Designing a nanobody against YigI

The binder covers a patch of YigI, a medium/long-chain acyl-CoA thioesterase from Bordetella, made mostly of β-strands and bordered by loops and a little helix. It is a nanobody, and reaches this surface with its CDR2 and CDR3 loops. All structures here are modeled, and every verdict on binding is a computed prediction, not a measurement.

Target sequence: MIGPFRHLAIHATNLASVMTGFEHNPFLHSLGAVIQSWGDGKIVLSMDLRPQHLNRQGALQGGVVCALLDAACGYSGLVPQMDDSQGNAVTISLAINFIGSVTGGQVLATGTVTGRGRKIYFARAEVCTPDGRILASAQGSFKYGGPQLMASSSTENPA

Starting nanobody: QVQLVESGGGSVQAGGSLRLSCAASGRTFSIKIMAWFRQAPGKERENVAVIWLETGSTYYAESVKGRFTISRDNAKNTVYLQMNSLKPEDTAVYYCAASTDRFIPIGRRENYDYWGQGTQVTVSS

This is the structural model for those sequences.
């Protein structure tokens, strides 16, 4: 019998939504962060702003922005593992520029791997509003603690 | 290529509901994001709602949050916009849009590759 039933997760469950809710990362889960998409050496996270994310001025707290940037950078190097949560990474360094602010709505954090070594990878990230206004940017270095990397595609288009 | 066809527009009294549909055809496997935009007379086209087709995650403009719901039926290559508690300010032509790139600024119309012809929604007081 051909095994179409081995793909029941695609058909019978919303496996992507279970994986993307960060049930295996209590901190990001508690923030309400969600993986929106991944692929081509990139990842997009989103977070709806809640009152507990805001500072005394009603703006998105800088520490929450840092958490999103760190996660976007870190998970960008682990994207081949998103379907079963196998990979790990540890932040070695993260440099952040705070550029703008926001008081409500949703923010998107996009992470992109910028270079890979044997045990370390480099990534950058931005946190933006849905309309593309940049709130913060980061670059950092991360140490692998898990499975092999997929090689970067040489056919990637700027689209 | 991809074609988008909207349906379900019409006239309704304030407080009423309508459900819009957007059926996609052609190379639909390449679509990653679908969205609803609207354009009222004399105003610029604005984003209303967005859905990431792979995850089902959604975004809503503040003016419609809590009243509108975007949803998908991937088997039918169709997205829906359920519009509840309609107000005269919701009167507009509603457009379906699609992108093959999941890493775009989702609220900006220029980042969407495919557009439907639009369907009129009129909300009378």
């Amino acid at each position: 019998m051909i095994g179409p039933f081995r793909h029941l997760a695609i058909h019978a469950t919303n496996l992507a939504s279970v994986m993307t809710g960060f049930e295996h990362n209590p901190f990001l889960h508690s923030l309400g962060a969600v993986i929106q998409s991944w692929g081509d050496g990139k990842i997009v996270l989103s977070m709806d702003l809640r009152p507990q994310h805001l500072n005394r001025q009603g703006a998105l707290q800088g520490g929450v922005v840092c958490a999103l940037l760190d996660a976007a950078c870190g998970y960008s190097g682990l994207v081949p593992q998103m379907d079963d949560s196998q990979g790990n990474a540890v932040t070695i360094s993260l440099a952040i520029n705070f550029i703008g602010s926001v008081t409500g709505g949703q923010v998107l954090a996009t992470g992109t791997v910028t270079g890979r070594g044997r045990k370390i990878y480099f990534a950058r990230a931005e946190v933006c509003t849905p309309d593309g206004r940049i709130l913060a940017s980061a670059q950092g270095s991360f140490k692998y603690g898990g499975p092999q990397l997929m090689a970067s595609s040489s056919t990637e288009n700027p689209a | 290529q991809v074609q988008l066809v909207e349906s379900g527009g019409g006239s309704v009294q304030a407080g009423g509901s309508l459900r819009l549909s957007c059926a996609a055809s052609g190379r639909t496997f390449s679509i990653k994001i679908m969205a609803w935009f609207r354009q009222a007379p004399g105003k610029e086209r604005e984003n209303v709602a967005v859905i990431w087709l792979e995850t089902g995650s959604t975004y809503y403009a503040e003016s419609v949050k809590g009243r509108f719901t975007i949803s998908r039926d991937n088997a039918k290559n169709t997205v829906y916009l359920q519009m509840n508690s309609l107000k005269p300010e919701d009167t507009a032509v509603y457009y379906c849009a699609a992108s093959t790139d999941r890493f775009i600024p989702i609220g900006r119309r220029e980042n969407y590759d495919y557009w439907g012809q639009g369907t009129q929604v009129t909300v009378s007081s």

Residues are numbered sequentially along each chain, not by an antibody scheme. Every substitution is made in the binder's working design, the best so far, and judged against it.

Round 1. What does R to K at position 102, in CDR3, do? Prediction: the variant outperforms the start in silico. Both residues rest against target S37 and hydrogen-bond with S37 and the backbone of target W38. The positive charge is also kept, so the contacts leave the gain unexplained. K102 enters the working design.

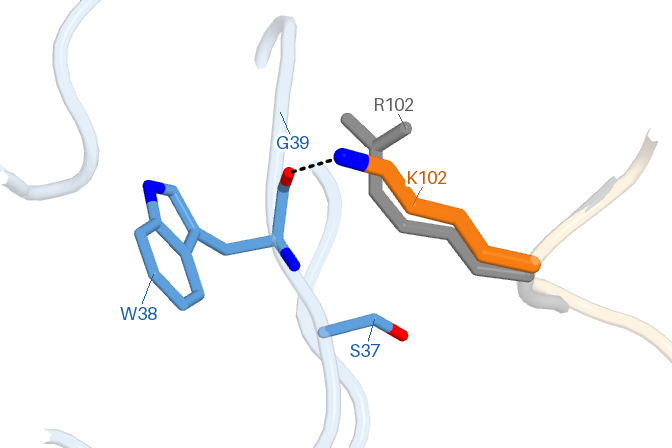
R to K at position 102 beside target S37, W38 and G39, with the old side chain gray, the new one orange and target residues blue. Dashes in these pictures mark polar contacts in a single prediction; the text follows the consensus of the predictions, so the two can differ.

Round 2. How does Y to R at position 59, in CDR2, fare? Prediction: the effect is strongly negative, and no reliable bound arrangement emerges. Y59 lies against target Q106 and P130. An aromatic ring offers proline a flat face, which a flexible, charged chain probably replaces poorly. Y59 stays.

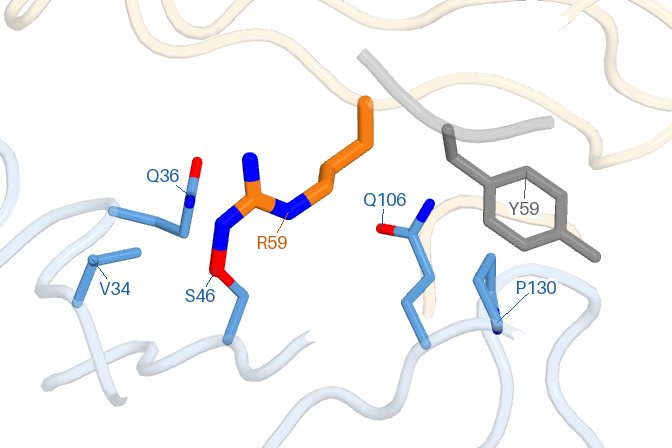
Y to R at position 59, with target V34, Q36, S46, Q106 and P130.

Round 3. What follows from S to G at position 57, in CDR2? Prediction: the variant outperforms the working design by a wide margin. S57 hydrogen-bonds to target Q36, whereas glycine only grazes M19 and Q36. Its neighbors adjust: binder T55 trades a hydrogen bond to the backbone of Q36 for one to the side chain, and the backbone of binder T58 gains one to target Q106. Losing the side chain may let the loop settle better. G57 is carried forward.

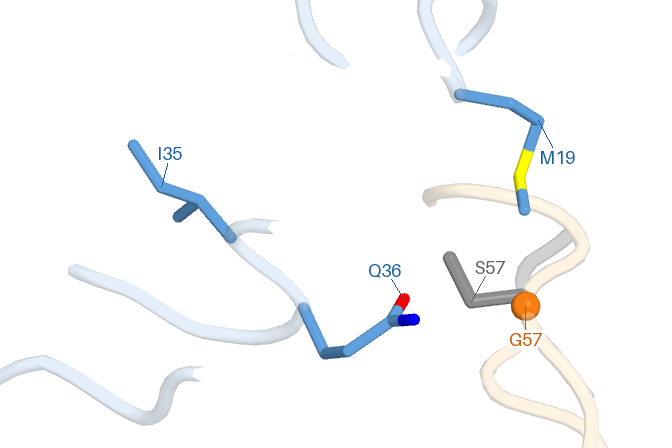
S to G at position 57, with target M19, I35 and Q36.

Round 4. What about W to N at position 52, in CDR2, with G to Y at position 107, in CDR3? Prediction: the pair underperforms badly in silico, leaving the placement of the binder uncertain. W52 covers target Q36 and L108 and hydrogen-bonds to S37, while G107 bonds backbone to backbone with target P130. Asparagine offers far less nonpolar surface, and tyrosine may crowd the P130 loop. Either could be responsible, and neither is kept.

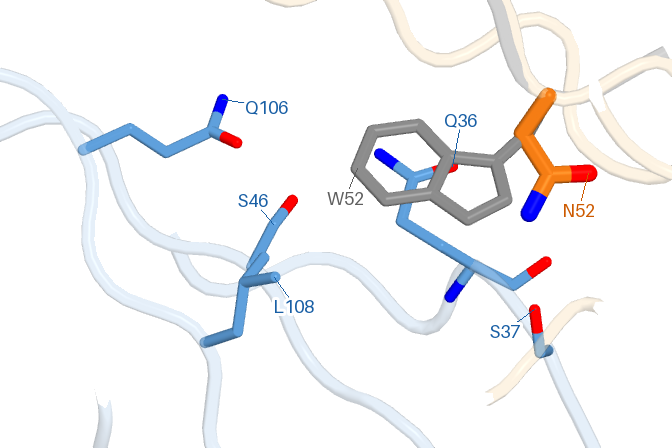
W to N at position 52, laid onto the earlier design's pose, with target Q36, S37, S46, Q106 and L108.

Round 5. How do G to D at position 57 and K to Y at position 102 fare together? Prediction: a large negative effect, with no dependable model of the complex. Aspartate puts a charge beside target Q36, and tyrosine replaces the flexible lysine at target S37 and W38 with a rigid ring. Their effects cannot be separated, and both are dropped.

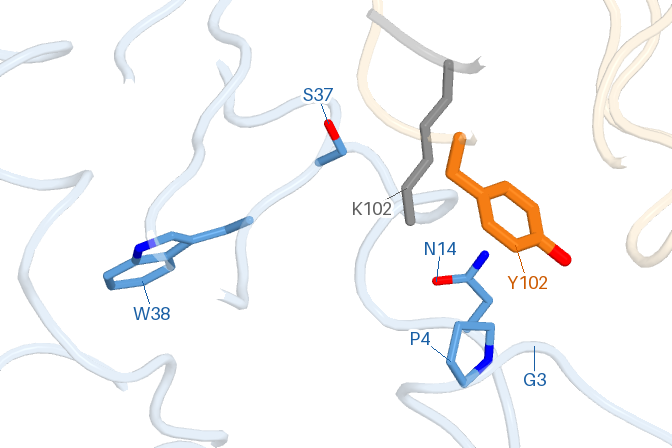
K to Y at position 102, with target G3, P4, N14, S37 and W38.

Round 6. What comes of G to S at position 57 with Y to F at position 59? Prediction: this variant greatly underperforms the working design. F59 keeps the contacts with target Q106 and P130. S57 regains its hydrogen bond to target Q36, but binder T55 returns to its earlier bond and binder T58 loses its bond to Q106. This reverses round 3 and points toward the serine, though the missing tyrosine hydroxyl may also matter. The working design stands.

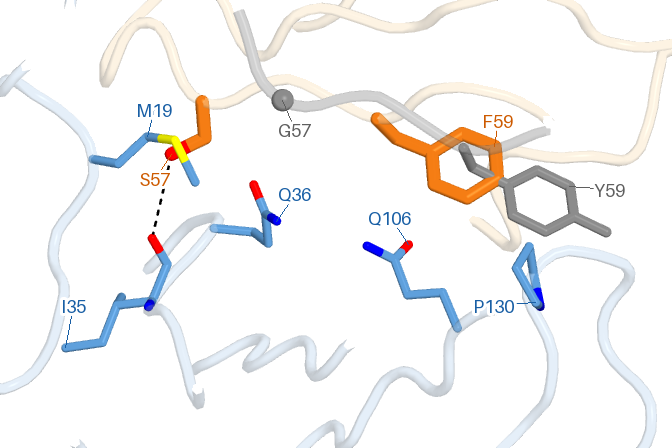
Y to F at position 59 and G to S at position 57, with target M19, I35, Q36, Q106 and P130.

Round 7. What happens with G to A at position 107 and N to S at position 111, both in CDR3? Prediction: the effect is positive. A107 preserves the backbone hydrogen bond with target P130 and now nestles against P130 and D131. Position 111 has no lasting target contact before or after. The added methyl group is a plausible cause, but neither substitution is tested alone. Both join the working design.

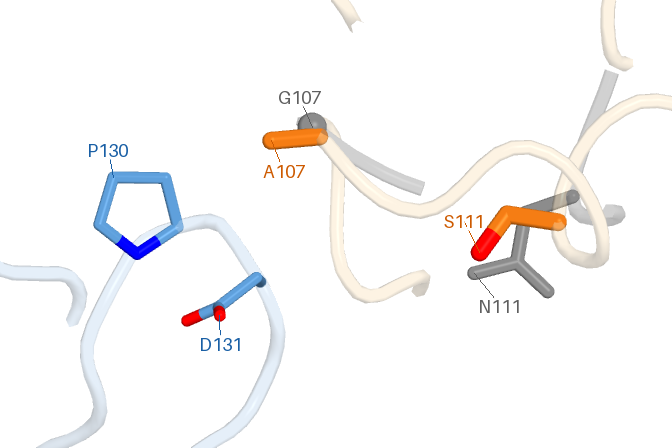
G to A at position 107 and N to S at position 111, with target P130 and D131.

Round 8. How does W to Y at position 52 fare alongside I to F at position 106, in CDR3? Prediction: the pair underperforms in silico. Y52 touches target Q36 and S37 but loses tryptophan's contact with L108 and its hydrogen bond to S37. F106, like isoleucine, sits against target L108 and P130 and bonds to the P130 backbone. Binder T58 also loses its bond to target Q106, and binder F103 its contact with target I43. The smaller ring at 52 may be the cause, although F106 cannot be cleared. Neither is retained.

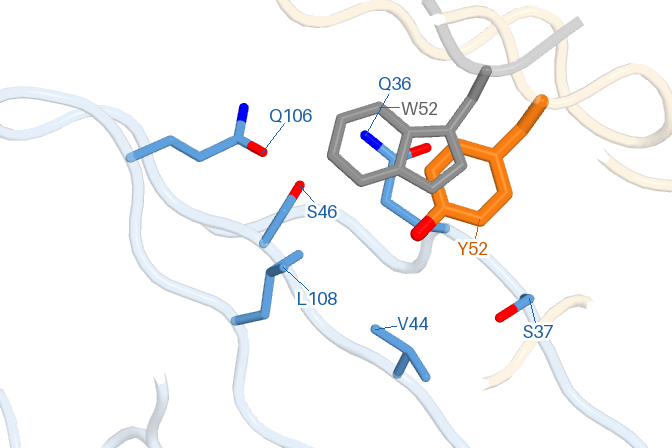
W to Y at position 52, with target Q36, S37, V44, S46, Q106 and L108.

Round 9. What about G to L at position 57 with F to E at position 103, in CDR3? Prediction: the effect is sharply negative, and the binder finds no convincing position. F103 lies among target S37, W38, K42, I43 and V44, where burying a carboxylate is probably costly despite the nearby lysine. Leucine also adds bulk beside target Q36, so the blame may be shared. Both are discarded.

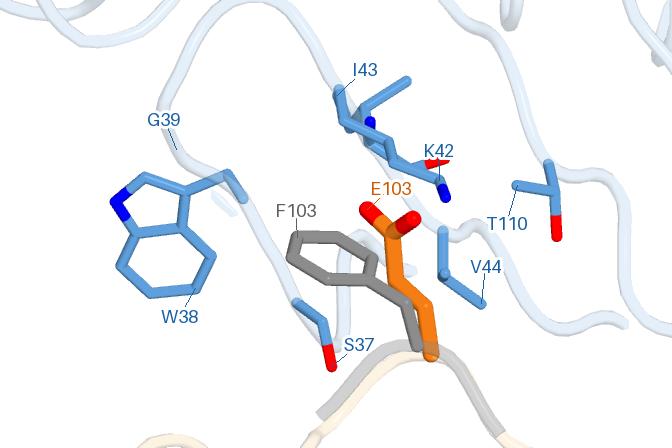
F to E at position 103, laid onto the earlier design's pose, with target S37, W38, G39, K42, I43, V44 and T110.

Round 10. What does T to S at position 58, in CDR2, do? Prediction: performance is essentially unchanged. Both residues hydrogen-bond to target Q106 through their own backbone, so threonine's methyl group appears dispensable. T58 remains.

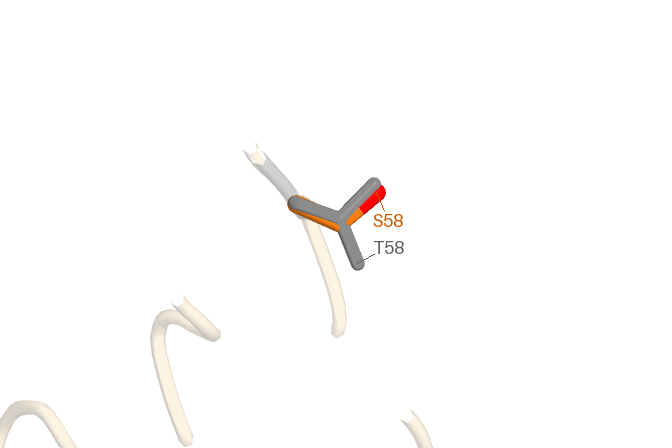
T to S at position 58, with no target residue near enough to be drawn.

Round 11. How does T to V at position 55, in CDR2, fare? Prediction: the effect is about neutral. Valine has threonine's shape without its hydroxyl. It gives up the hydrogen bond to target Q36, still rests on Q36 and W38, and adds a contact with target T20. The extra packing may offset the lost bond. T55 stays.

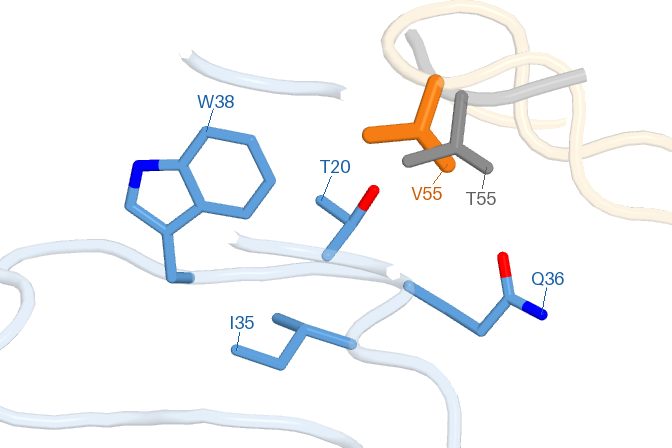
T to V at position 55, with target T20, I35, Q36 and W38.

Round 12. What follows from K to R at position 102 in the current working design? Prediction: arginine underperforms lysine in silico. It still touches target S37 and bonds to the W38 backbone, but its own backbone bond to S37 disappears. Binder W52 loses its hydrogen bond to S37 and binder F103 its contact there, while binder T55 gains a bond to the target Q36 backbone. The larger side chain may unsettle the fit, though these losses do not explain round 1. K102 is kept.

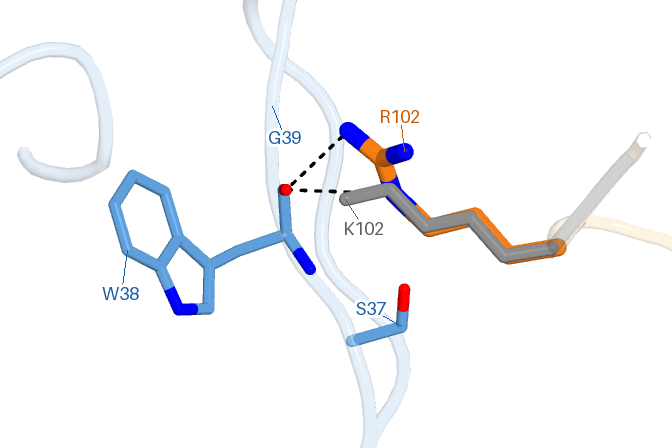
K to R at position 102, with target S37, W38 and G39.

Round 13. What comes of T to I at position 55 with T to D at position 58? Prediction: the effect is heavily negative. I55 meets target L15 and Q36 but loses the W38 contact and the hydrogen bond to Q36. D58 only brushes target Q36 and Q106, without the backbone bond, and binder W52 loses its bond to target S37. Since valine is tolerated at 55, the missing hydroxyl alone seems an unlikely cause; extra bulk or the new charge may displace CDR2. Neither is adopted.

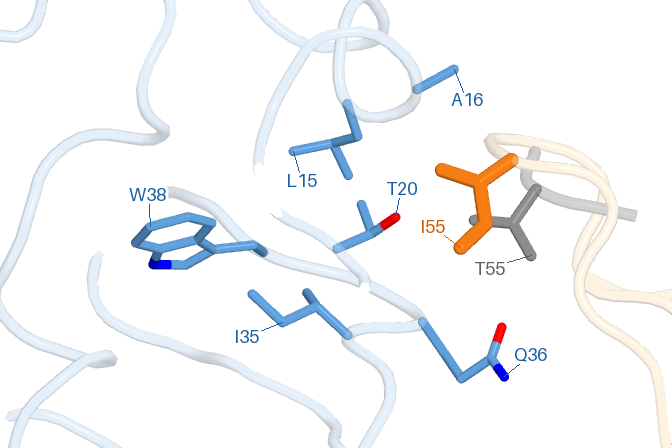
T to I at position 55, with target L15, A16, T20, I35, Q36 and W38.

Round 14. What about G to Y at position 57? Prediction: the variant underperforms in silico. Where glycine skims target Q36, tyrosine hydrogen-bonds to T20 and lies against T20, V34, I35 and Q36. Yet binder T55 and T58 lose their bonds to target Q36 and Q106, much as with serine. A side chain here seems to gain contacts at the expense of the loop's fit. G57 remains.

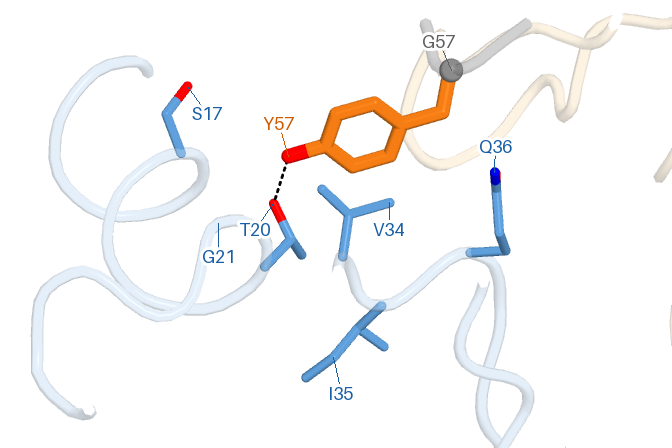
G to Y at position 57, with target S17, T20, G21, V34, I35 and Q36.

Round 15. How does A to L at position 107 fare? Prediction: the effect is large and negative. Leucine still touches target P130 and D131, but the backbone hydrogen bond with P130 is gone. Binder W52 also loses its bond to target S37, and binder P105 its contact with target G132. A bulky side chain probably pushes CDR3 away, in keeping with the tyrosine variant of round 4. A107 stays.

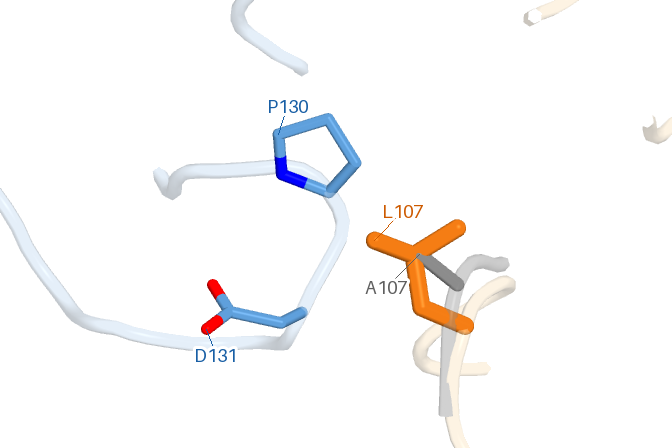
A to L at position 107, with target P130 and D131.

The best design overall is the one from round 7, carrying G57, K102, A107 and S111. It far outperforms the start in silico, and its interface is modeled with confidence.

Final nanobody: QVQLVESGGGSVQAGGSLRLSCAASGRTFSIKIMAWFRQAPGKERENVAVIWLETGGTYYAESVKGRFTISRDNAKNTVYLQMNSLKPEDTAVYYCAASTDKFIPIARRESYDYWGQGTQVTVSS

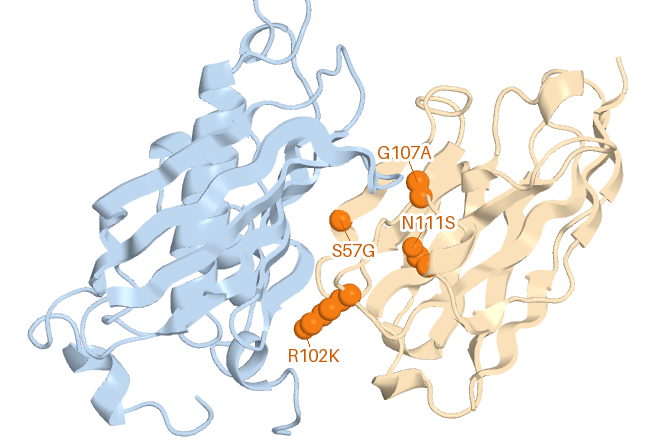
The whole final complex, with the target pale blue, the binder pale orange and the side chains that differ from the start as orange spheres.

The predictions favor aromatic side chains on this target's strands: binder W52 over target Q36 and L108, binder Y59 against target Q106 and P130, and binder F103 across target W38 and K42 to V44. The evidence for W52 and F103 comes only from paired substitutions. In CDR3, the predictions prefer lysine to arginine at 102, beside target S37, and favor nonpolar I106 with a small residue at 107, both bonding to the backbone of target P130.

In CDR2, they favor glycine at 57, threonine or valine at 55, and threonine or serine at 58, with the backbone bond to target Q106 intact. They argue against the side chains tried at 57, arginine at 59 and bulk at 107, and less certainly against acidic residues at 58 and 103. On this surface, a new contact can be predicted to hurt when it comes at the cost of backbone hydrogen bonds nearby.